The binder covered a patch made mostly of loops on a ricin B lectin domain-containing protein from Bacteroidota. Aromatic side chains and the target's final methionine offered greasy surface there, while an arginine, an aspartate and an asparagine offered hydrogen bonds.

Target sequence: MKLITSIFYLIFLFTCASYAQEIKGTYAIKNVKTGMLLRVKDASGKNGTPLVAYDPQNWKCMTWDFQNTGENTYQLKNLFTKKTFQPLGEANDTVIMEEQPLVADAKNQQYEFIKVKKNIYLIRLKATDLYLTPADPEGSTNSAIVLAKKKDSPIQQWSIYLQNPTM

Starting 77-residue minibinder: SYEAQIRTTTGQIRGLLPKLVPKSRRKYASALRKILAAHAAGKITAELSVSDLKSLLAFVADKVEEERERRAAGIPN

The binder's third helix ran across this patch, and its second helix met the target's last residues, Thr166 and Met167. All structures and binding effects described here were predicted by computation, not measured.

## Mutant 1: S55V

Binder Ser55, in the third helix, hydrogen-bonded to the target's Arg39 and rested against its Trp59. The S55V substitution was predicted to reduce affinity sharply. No reliable bound arrangement emerged, perhaps because valine has no hydroxyl to offer the arginine.

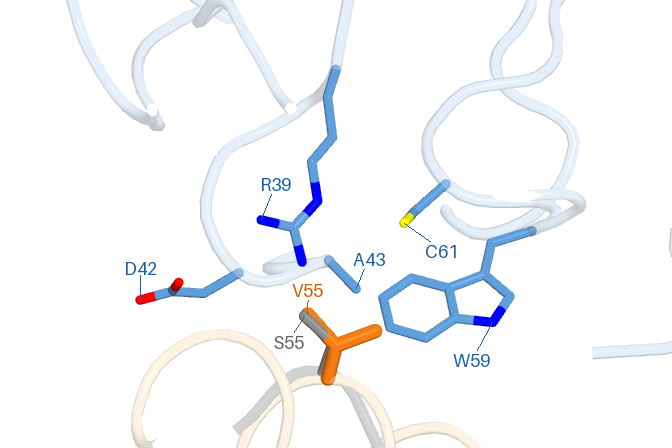
S55V, with the old side chain gray, the new one orange, and target Arg39, Asp42, Ala43, Trp59 and Cys61 blue. Each close-up shows one of several predicted models, with close polar atoms joined by dashes; the discussion ignores those that don't recur across predictions.

## Mutant 2: S55W

S55W put tryptophan in the same spot by the target's Arg39 and Trp59. This variant's computed affinity sank far below the running best, still the starting design. The binder could not be placed with confidence; the big ring probably crowded the site as well as removing the hydroxyl.

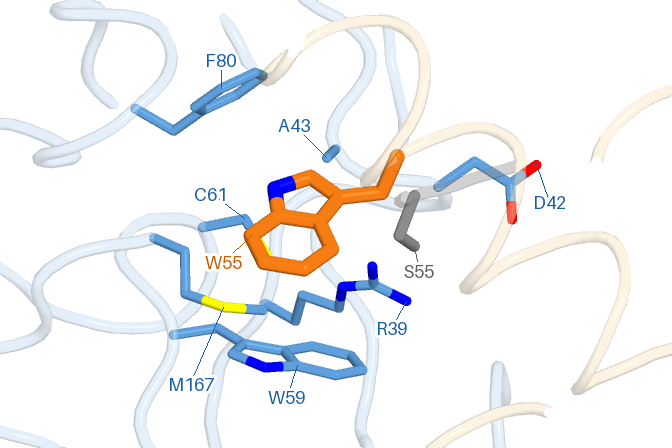
S55W among target residues including Arg39, Trp59 and Phe80.

## Mutant 3: T8I

T8I changed a first-helix threonine that had no stable contact with the target. Taken on its own, it appeared to favor binding in the model, and this mutant became the running best. Ile8 made no stable contact either, and binder Ser51 lost its hydrogen bond to target Asp42, so the contacts did not explain the gain.

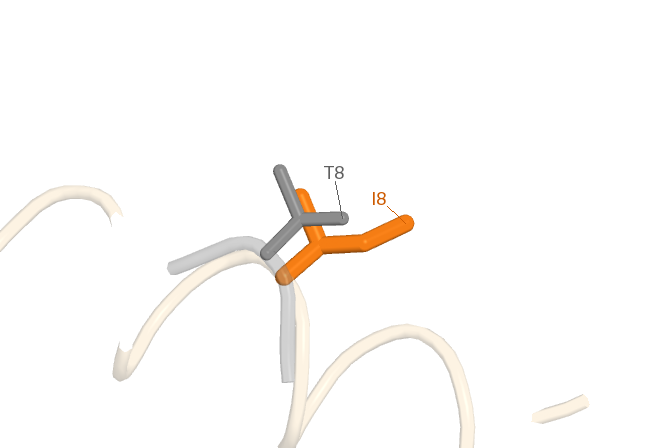
T8I, with no target residue close enough to draw.

## Mutant 4: S30K

Binder Ser30, in the second helix, also lacked a lasting partner on the target. Bearing S30K, the binder was predicted to bind much less strongly. Its placement became uncertain, for reasons the contacts did not reveal.

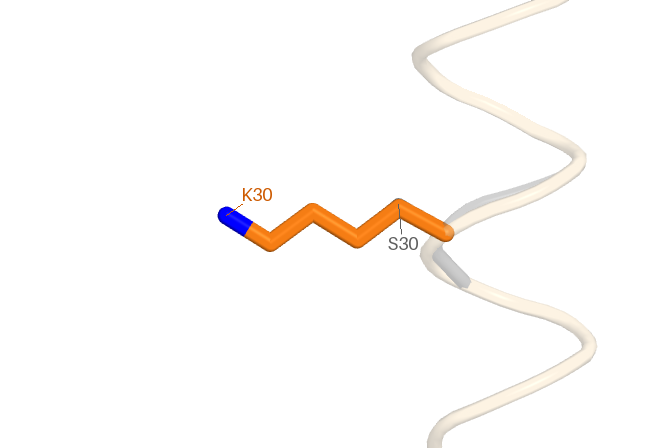
S30K laid onto the earlier pose, with no target residue nearby.

## Mutant 5: E69K

E69K reversed the charge of a third-helix glutamate that did not steadily touch the target. According to the model, it likely diminished binding. Lys69 stayed off the interface, while binder Leu48 met target Thr141 and binder Ser51 regained target Asp42. Those additions did not account for the decline.

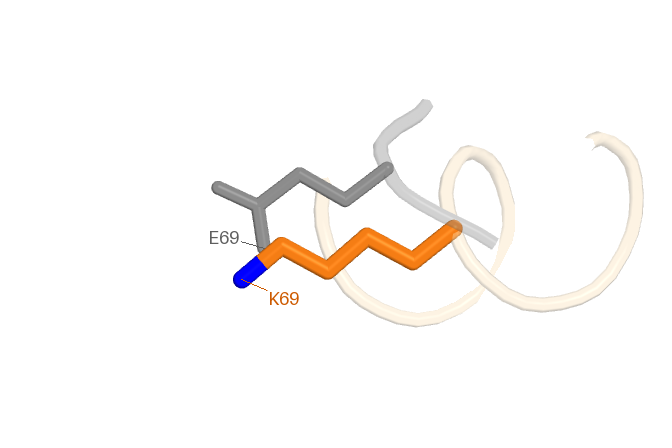
E69K, with no target residue within drawing range.

## Mutant 6: S51A

S51A removed the hydroxyl from a third-helix serine that lay against the target's Tyr54 and hydrogen-bonded to its Asn142. Relative to the running best, the mutant was expected to bind far worse. No dependable complex was found, suggesting that the hydroxyl helped seat the helix.

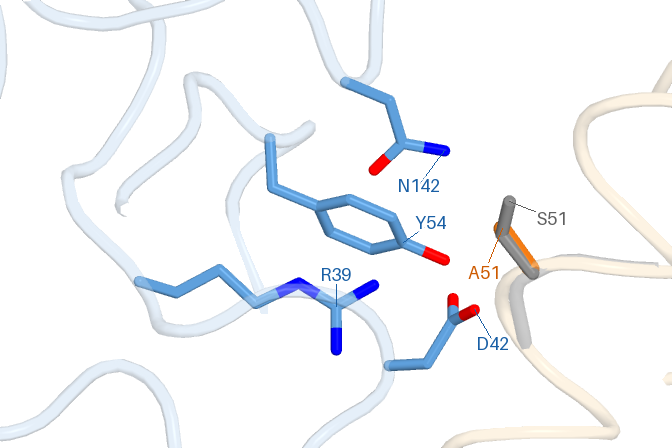
S51A overlaid on the earlier pose, near target Arg39, Asp42, Tyr54 and Asn142.

## Mutant 7: K27R

Binder Lys27, in the second helix, touched the target's Thr166 and Met167 and hydrogen-bonded to that threonine's backbone. The K27R substitution greatly reduced predicted affinity. Arginine kept only the packing against Thr166. Positive charge alone was apparently insufficient, and the broad, flat tip may have fitted poorly.

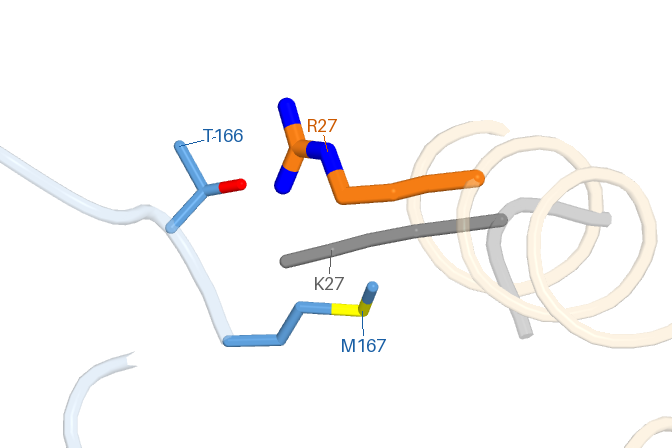
K27R beside target Thr166 and Met167.

## Mutant 8: K27N

K27N put a short, neutral amide where lysine reached the target's Thr166 and Met167. Modelled affinity fell far below the running best. The binder had no convincing position, possibly because asparagine could not span the gap.

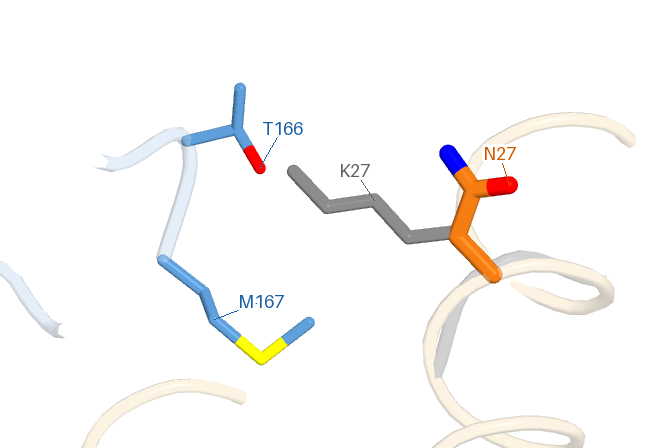
K27N laid onto the earlier pose, beside target Thr166 and Met167.

## Mutant 9: K54N

K54N replaced a third-helix lysine that leaned on the target's Asp42. By itself, the change appeared to disfavor binding in the prediction. Binder Asn54 and Ser51 both gained hydrogen bonds to that aspartate, and binder Leu48 reached target Thr141. However, the target's Tyr54 lost its packing with binder Leu48 and Ser51 and its bond to the backbone of binder Asp52. Those losses, plus the missing charge attraction, may have outweighed the new bonds.

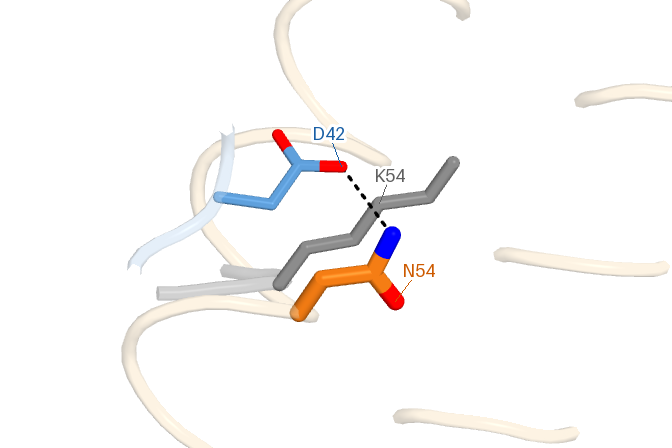
K54N next to target Asp42.

## Mutant 10: F59Y

Binder Phe59, in the third helix, nestled among the target's Ala43, Trp59, Cys61, Phe80 and Met167. With F59Y, the binder was computed to bind far less strongly. Tyrosine kept those neighbors and hydrogen-bonded to the Cys61 backbone, while binder Asp52 gained a bond to target Gln57. Burying a hydroxyl in so greasy a pocket may have cost more than these bonds repaid.

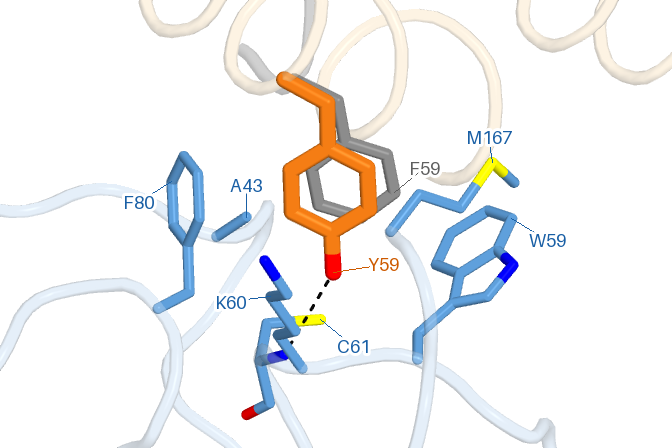
F59Y among target Ala43, Trp59, Lys60, Cys61, Phe80 and Met167.

## Mutant 11: K27F

K27F offered the target's Thr166 and Met167 an aromatic ring in place of lysine. The model indicated that it likely diminished binding severely. No trustworthy arrangement resulted, plausibly because the ring could not reproduce lysine's hydrogen bond or flexible fit.

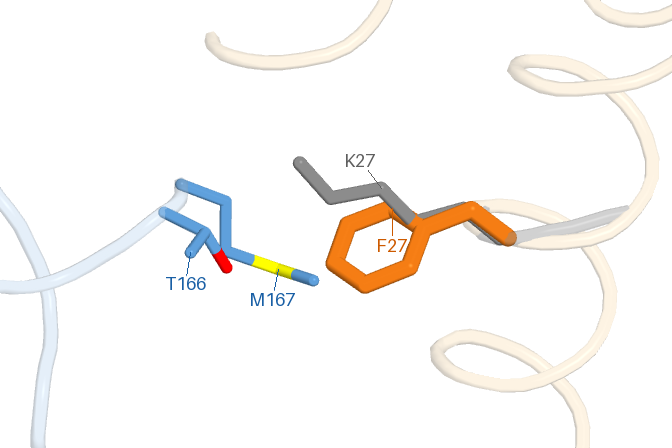
K27F overlaid on the earlier pose, near target Thr166 and Met167.

## Mutant 12: A31V

A31V enlarged a second-helix alanine that touched the target's Met167. Compared with the running best, it was predicted to bind worse. Valine still touched the methionine, and binder Ser51 regained target Asp42, but binder Lys27 lost both its Met167 contact and its bond to the target's Thr166 backbone. The extra bulk may have nudged the target's tail aside.

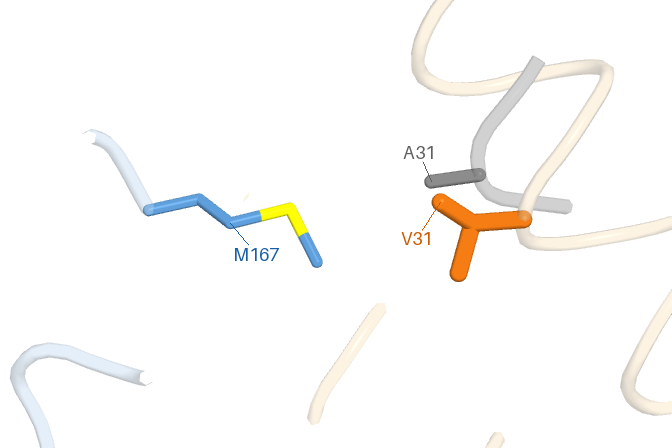
A31V next to target Met167.

## Mutant 13: K27T

K27T swapped the lysine against the target's Thr166 and Met167 for a small, branched side chain. The substitution cut computed affinity steeply. Threonine, probably too short, made no lasting target contact. Binder Ser51 regained target Asp42 but left target Tyr54, which also lost its bond to the backbone of binder Asp52.

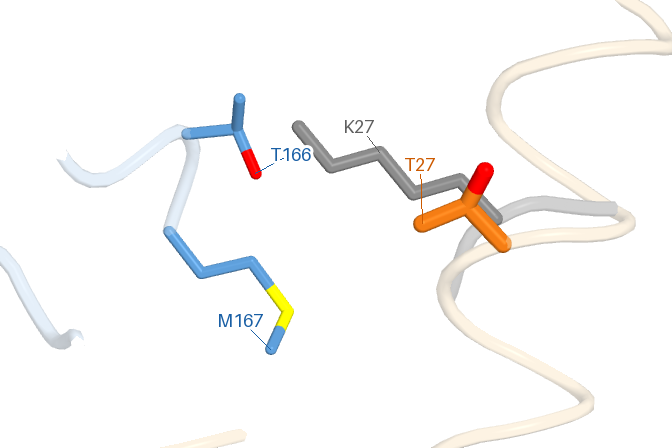
K27T with target Thr166 and Met167.

## Mutant 14: S51E

S51E introduced glutamate where serine met the target's Tyr54 and Asn142. The variant's expected affinity dropped far beneath the running best. Its binding geometry was unresolved; a longer, negative side chain could have crowded the site and repelled the target's Asp42.

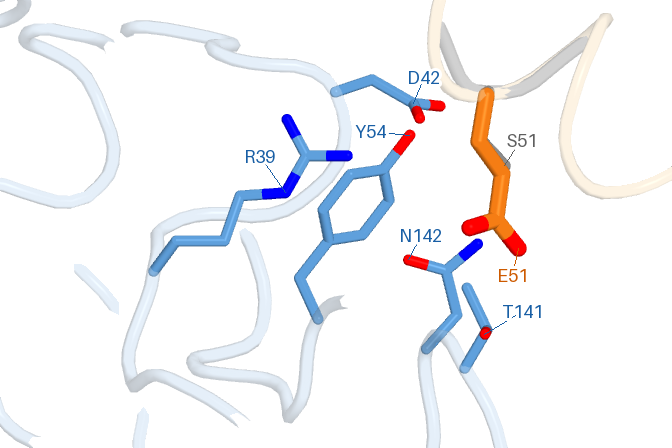
S51E laid onto the earlier pose, near target residues including Asp42, Tyr54 and Asn142.

## Mutant 15: S55T

S55T added a methyl group to the serine that engaged the target's Arg39 and Trp59. This single change was predicted to favor binding, and it joined T8I in the running best. Threonine kept both contacts, and binder Ser51 regained its bond to target Asp42. Meanwhile, binder Lys27 lost its bond to the target's Thr166 backbone, and it and binder Tyr28 left target Met167. The methyl may have improved the local fit while preserving the hydroxyl.

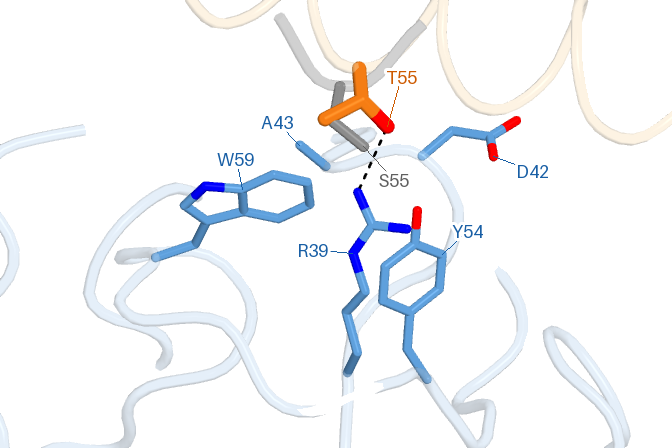
S55T among target Arg39, Asp42, Ala43, Tyr54 and Trp59.

## Mutant 16: T55V

T55V exchanged the hydroxyl for a methyl on the threonine contacting the target's Arg39 and Trp59. Carrying it, the binder bound much less strongly in the model. It could no longer be positioned reliably. Because valine and threonine have nearly the same shape, the lost hydrogen bond to Arg39 was the likeliest cause.

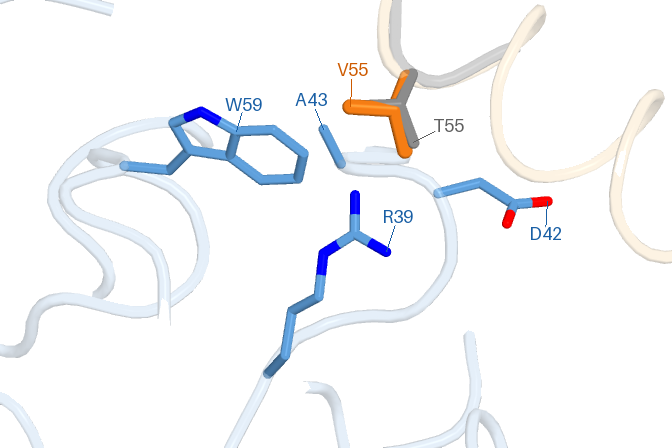
T55V overlaid on the earlier pose, near target Arg39, Asp42, Ala43 and Trp59.

## What the target wanted

The best design overall combined T8I and S55T and was predicted to bind far better than the start.

Final sequence: SYEAQIRITTGQIRGLLPKLVPKSRRKYASALRKILAAHAAGKITAELSVSDLKTLLAFVADKVEEERERRAAGIPN

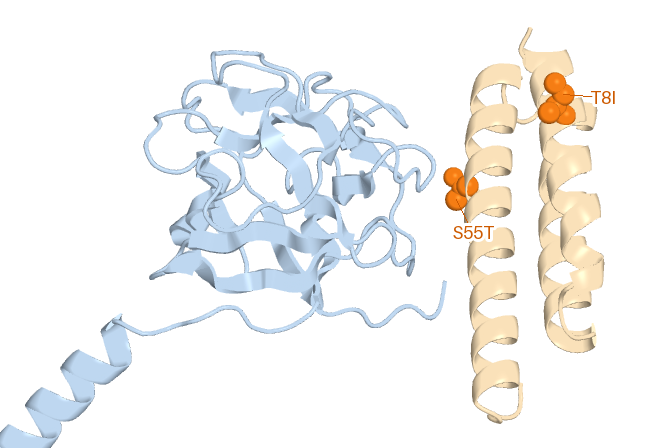
The final complex, with the target pale blue, the binder pale orange, and the T8I and S55T side chains as orange spheres.

The predictions favored an interface carried by the binder's third helix. They preferred small hydroxyl-bearing residues at two positions: serine at 51 for the target's Asp42 and Asn142, and threonine at 55 for its Arg39 and Trp59. Phenylalanine beat tyrosine at binder position 59, in the greasy pocket, and lysine beat asparagine at 54, beside target Asp42. Binder Asp52 bonded to target Tyr54, and binder Ala58 and Asp62 touched target Phe80, though none was varied.

Elsewhere on the binder, the predictions favored Ile8, for unclear reasons, along with Lys27 and Ala31, although those two were tested before S55T and made no steady contacts in the final complex. They argued against removing either hydroxyl, putting bulky residues at 51 or 55, or placing lysine at 30 or 69. Extra hydrogen bonds alone did not ensure better predicted binding.